Client: The target is the copper chaperone PCu(A)C from unclassified Minwuia, possibly just one domain of it: MYRHMTRIIPMLAILLGLGLQNASAHEYQKGDLSILHPYAYATIGAARAGAVFVTLRNDGAKDDALLGVESGDAARAELHTHIHENGRMMMRPVEQIAIPAGGEAKLQPGGDHIMLMGLKAGLQADYSHDLVLIFRDAGRVPIEFVVETRD

The starting minibinder is: SVKAEDIEIKLQLGPDDVLMIFLLNKKTGKLKGVPAKNSKDIKDLLEEFSPESRKELLKRIVSILEDNKSQVPEKVIKKFKKIAKEVLQ

Predicted complex (target, then binder):
């Protein structure tokens, strides 16, 4: 009879059910701000830059903003937005990404994103990937993001 | 026209074979990128380059993909080559 095995299995299932699952377990909270599913795609070859995505939900009564990002693994980070100009899709750096009260900012492929540059190594699933998000009101929030790979 | 020699190419590949292509201009520091879904996305990405520079950049992207087949499935390489051919027409 596997008494300790039985207890471990239910505890693991509970943890996975609380958003600690591999793909969706990376959820963070600071006050009324929720940081949901921070992820990136794997870099190919010797690439030393990559985009990181995340959903930022603000359940509070006051607006906030993402002002910047820091990583010990990148020389710099930028916030980029996707705009239409003269009928063309363009991406450009911005100083902040607004997170409206009662709303959200969704950073996703083909839209807004965090751009890490001067990476010491590529973005790979088998390494820890730390990031510090810097919010106007919520302050500095350390997180990890998941590198989603093919297969 | 912006010269291809001033460009660094950065690629990411996600689940469902989503290829992200970023071009960093080393002279200006300007970064552009797209998810490479079709020829329109790639035409928009390369619009500021001369026809010769577009051809060179597309060849460099194909070379990166072919040099990294352990990360890049053949179907992604074939799809990108088809897009590249359409862009150059």

Consultant: Every structure and binding outcome here comes from computation rather than experiment.

Client: Can a variant with K30→E and K32→E out-bind the starting design?

Consultant: Yes, it is predicted to. In the binder's third strand, K32 only grazes target M91, whereas E32 hydrogen-bonds to its backbone. Nearby, binder L31 gains packing on M91 and G33 a backbone hydrogen bond to target H82. Position 30 makes no steady contact either way. Acidic residues may suit this arginine-bearing face, though neither edit can be credited alone. Both enter the current lead.

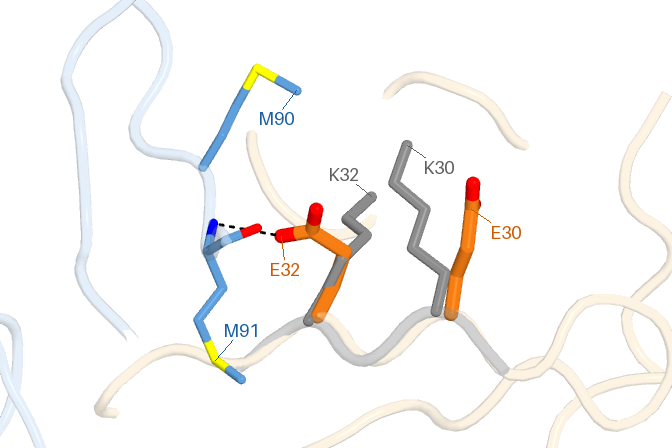
K30→E and K32→E beside target M90 and M91, with old side chains gray, new ones orange and target residues blue. The close-ups each come from a single predicted structure, whose polar contacts are dashed; only those that persist from model to model count as bonds in the text.

Client: Does E48→Y weaken or strengthen the binder's grip?

Consultant: It weakens the predicted grip greatly. Binder loop residue E48 packs on target R88 and forms a salt bridge with it. Tyrosine keeps only the packing, and the hydrogen bond from binder E32 to M91 also goes. The missing charge is the likely cause, and E48 stays.

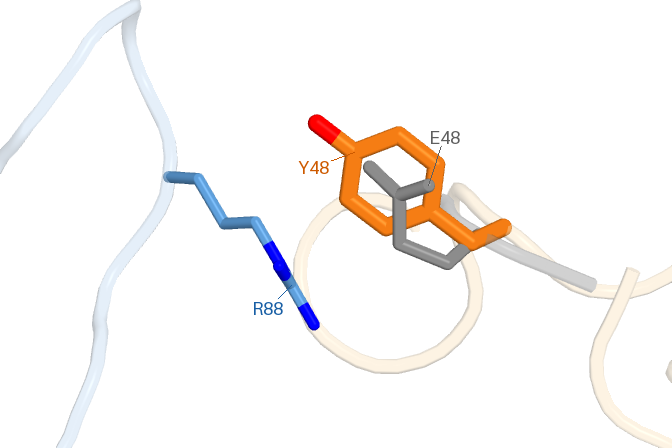
E48→Y beside target R88.

Client: If we make L13→V, do we lose affinity?

Consultant: Yes, predicted affinity falls sharply. L13, in the binder's first strand, shares a backbone hydrogen bond with target A42 and packs on I44 and R150. With valine the complex cannot be modelled reliably, so I can only suggest that the shorter side chain fails to reach its partners.

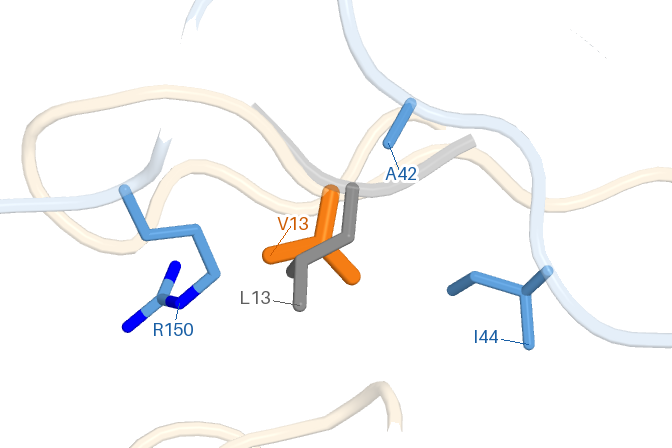
L13→V with target A42, I44 and R150.

Client: Does the P73→E variant bind more tightly than the current lead?

Consultant: No, it is modelled as binding about as tightly. Binder loop residue P73 rests against target R150. Glutamate could in principle pair with that arginine, but it hardly makes contact. Other contacts shift with no net benefit, so proline stays.

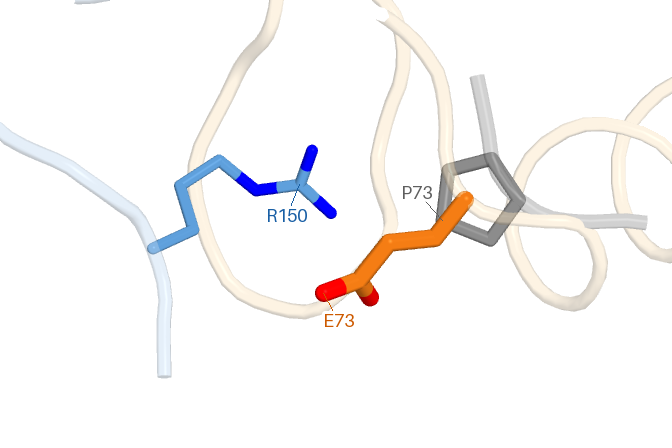
P73→E beside target R150.

Client: Can the E48→M variant out-bind the current lead?

Consultant: No, it falls far short in the predictions, with no dependable pose. Methionine is long and flexible but cannot replace glutamate's salt bridge to target R88, which again suggests that charge matters here.

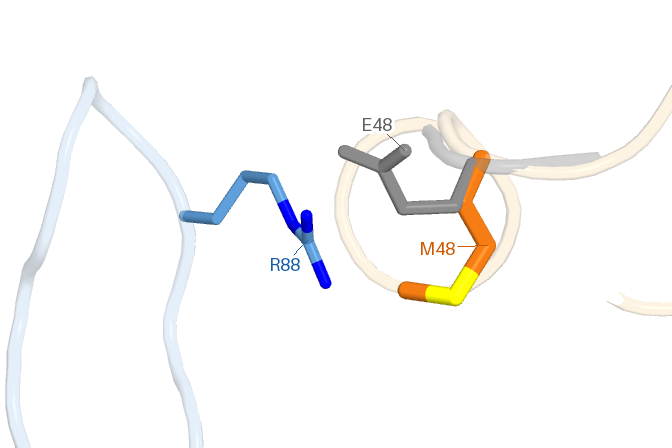
E48→M next to target R88.

Client: Would E48→K loosen or tighten the hold?

Consultant: The computed hold is much looser. Lysine puts a positive charge near target R88 and makes no steady contact, while binder residues 31 to 33 lose their links to M91 and H82. All three replacements remove the negative charge, which probably explains their shared decline.

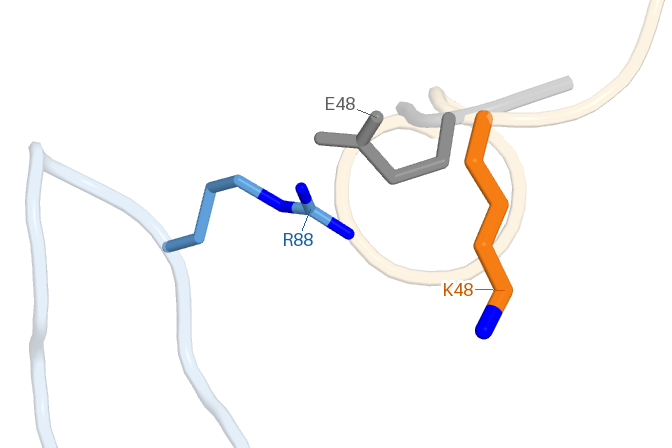
E48→K with target R88.

Client: Does E32→I cost us affinity?

Consultant: Yes, a great deal of predicted affinity. Isoleucine's side chain cannot make glutamate's hydrogen bond to the backbone of target M91, and it only brushes that residue. This isolates position 32 and supports keeping E32, though it leaves the contribution of E30 unknown.

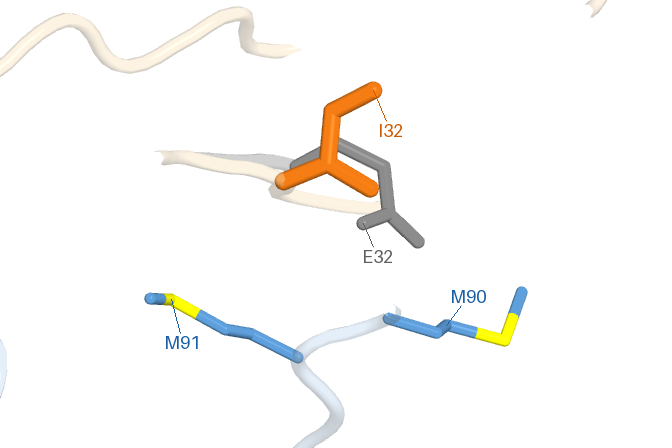
E32→I near target M90 and M91.

Client: Is binding tighter with V72→A?

Consultant: No, it is expected to be far weaker, and the pose becomes uncertain. Binder V72 sits in a loop and packs on target I44, as do L11 and L13. Trimming it to a methyl group plausibly leaves a gap in that hydrophobic cluster.

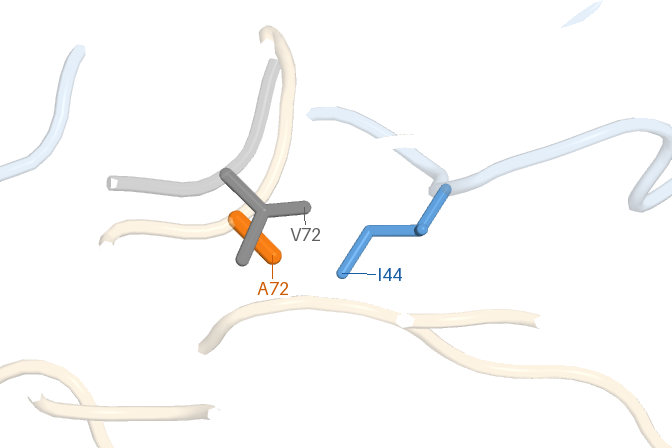
V72→A beside target I44.

Client: Can K10→R with I64→E beat the current lead?

Consultant: No, the pair is predicted to fall far short, without a trustworthy pose. Binder K10, in the first strand, packs on target A47, while I64, in the second helix, lightly touches I44. Arginine may be too bulky, or glutamate may disturb a hydrophobic region, but the two effects cannot be separated.

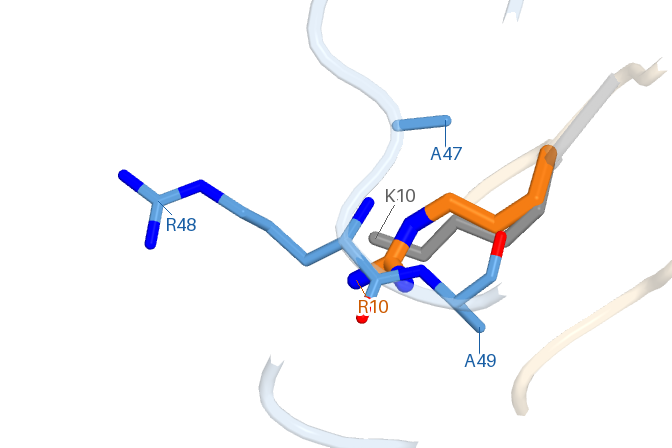
K10→R with target A47, R48 and A49.

Client: Does L31→I weaken or strengthen the grip?

Consultant: It strengthens the modelled grip. In the binder's third strand, leucine packs on target M91 and M115, whereas isoleucine packs on M115 and M117. Binder F22 also picks up target A51, and G29 gains a backbone hydrogen bond to R76. Isoleucine's branching favors strands and may seat this one better on the methionine patch. I31 joins the current lead.

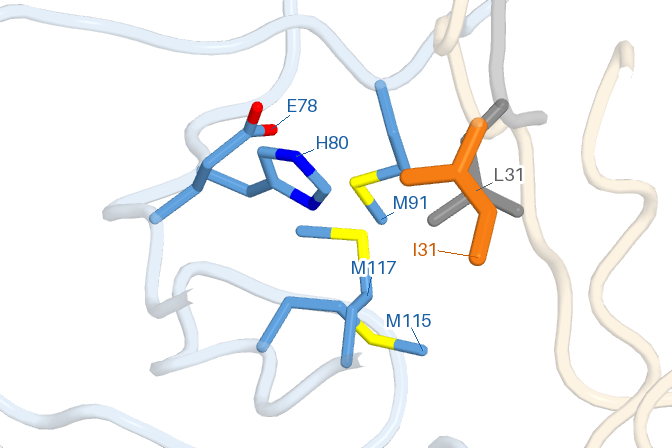
L31→I among target E78, H80, M91, M115 and M117.

Client: If we make G29→D, do we lose affinity?

Consultant: No, we are predicted to gain it. Aspartate keeps glycine's backbone hydrogen bond to target R76 and adds a salt bridge, the likeliest source of the gain. Elsewhere, binder I31 reaches M91, and M20 shifts from target Y41 to F53. D29 is carried forward.

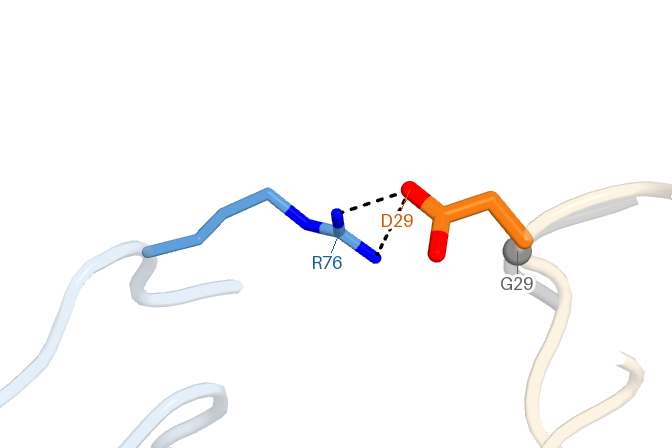
G29→D beside target R76.

Client: Does a variant with L24→V and D29→Q bind more tightly?

Consultant: No, far less tightly by prediction, and its placement is unreliable. Glutamine lacks the charge for the salt bridge to target R76. Binder L24, in the second strand, just grazes M117, but shortening it could affect the binder's own packing. Either edit or both could be responsible.

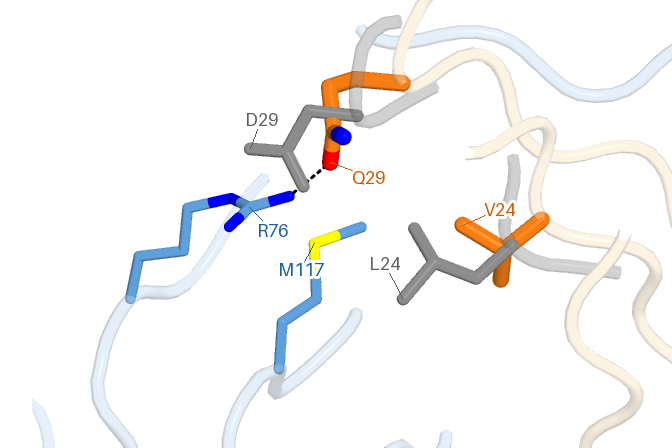
L24→V and D29→Q with target R76 and M117.

Client: Can the L11→S variant outdo the current lead?

Consultant: No, its computed binding is much weaker, with no convincing pose. Binder L11 both packs on target I44 and hydrogen-bonds to it, backbone to backbone. Serine could still offer the backbone bond, so losing the hydrophobic side chain is the more plausible problem.

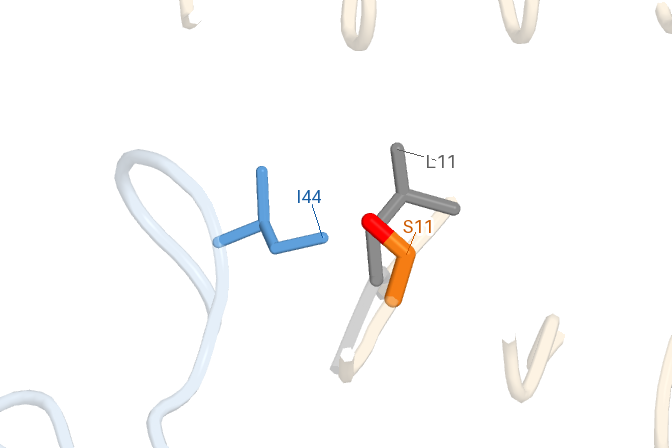
L11→S beside target I44.

Client: Does K10→N loosen or tighten the hold?

Consultant: It tightens the predicted hold. Lysine only packs on target A47 and A49. Asparagine packs on R48 and A49 and hydrogen-bonds to the backbone of both. Its short amide seems well matched to that exposed backbone, and it also removes a positive charge near R48. N10 enters the current lead.

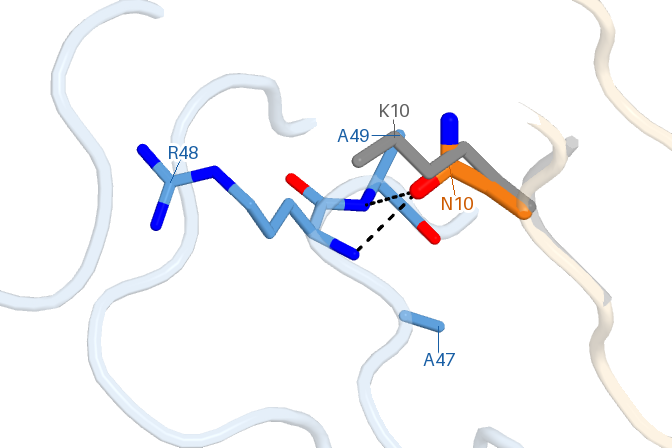
K10→N with target A47, R48 and A49.

Client: Would we give up affinity with L13→M?

Consultant: No, predicted affinity is kept. Methionine preserves the backbone hydrogen bond to target A42 and the packing on I44. Taken with the valine round, this suggests the position needs a hydrophobic side chain with enough reach. With nothing gained, leucine stays.

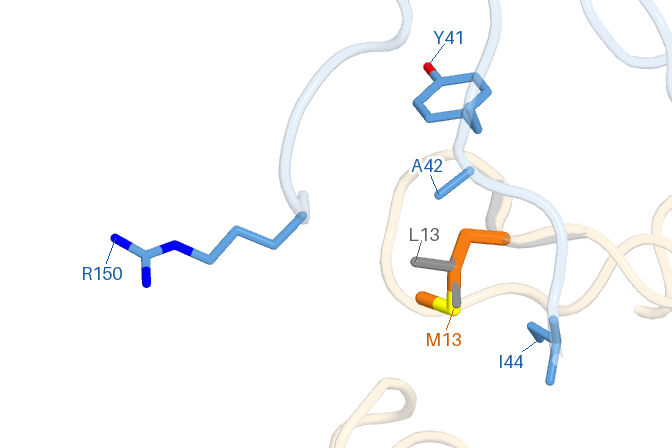
L13→M among target Y41, A42, I44 and R150.

Client: Does the D44→N variant bind more tightly?

Consultant: No, about as tightly in the model. D44, in the binder's first helix, packs on target R88, makes a backbone hydrogen bond with it, and hydrogen-bonds to the backbone of M89. Asparagine keeps the R88 contacts but drops the M89 bond, and binder K40 loses its bond to G87. Those bonds and the charge appear dispensable, but the current lead is unchanged.

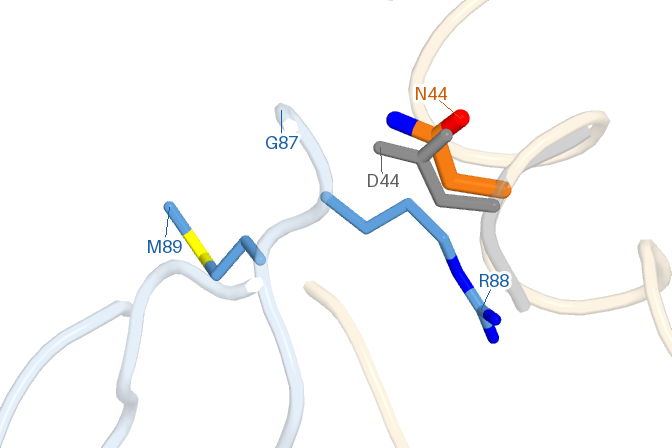
D44→N with target G87, R88 and M89.

Client: Can D44→E out-bind the current lead?

Consultant: No, the prediction is a tie. Glutamate keeps the R88 packing and the M89 bond but loses the backbone hydrogen bond to R88. Binder K40 again lets go of G87, and E32 loses a salt bridge to target R92. The contacts don't explain why these losses cost so little. D44 stays.

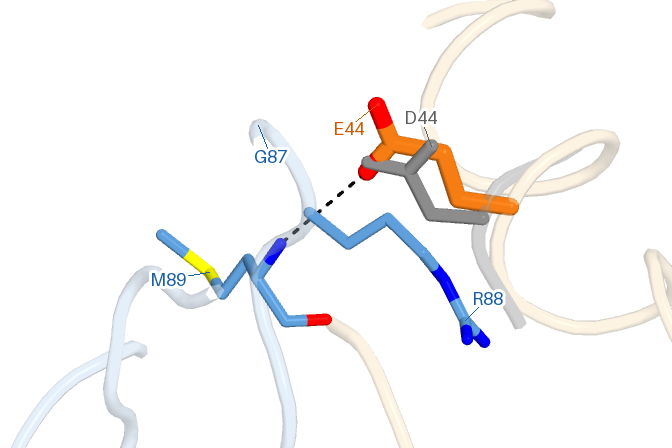
D44→E with target G87, R88 and M89.

Client: Which design is best overall?

Consultant: The one carrying K10→N, G29→D, K30→E, L31→I and K32→E. It is predicted to bind far better than the start, with a confidently modelled interface.

Its sequence is: SVKAEDIEINLQLGPDDVLMIFLLNKKTDEIEGVPAKNSKDIKDLLEEFSPESRKELLKRIVSILEDNKSQVPEKVIKKFKKIAKEVLQ

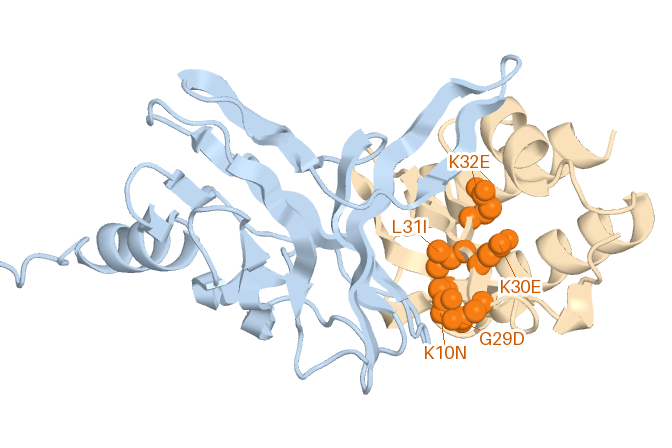
The whole final complex, with the target pale blue, the binder pale orange and side chains that differ from the start as orange spheres.

Client: What does this target want from a binder?

Consultant: The predictions favor a strand that pairs with the backbone of target A42 and I44, with binder L11, V72, and leucine or methionine at 13 packing around I44. Beside it, they favor asparagine at 10 to bond to the backbone of target R48 and A49. The target's methionine patch, M91, M115 and M117, takes hydrophobic side chains, namely binder F22 and I31.

They also favor acidic residues facing the target's arginines: binder D29 at R76, E48 at R88, and E32 at R92 and the M91 backbone. Binder position 44 tolerates asparagine or glutamate, and glutamate at 73 adds nothing, so an acid near an arginine does not always help. The changes to avoid, by these predictions, are shrinking the side chains around target I44, removing or reversing the charge at binder 48, and putting a hydrophobic residue such as isoleucine at 32.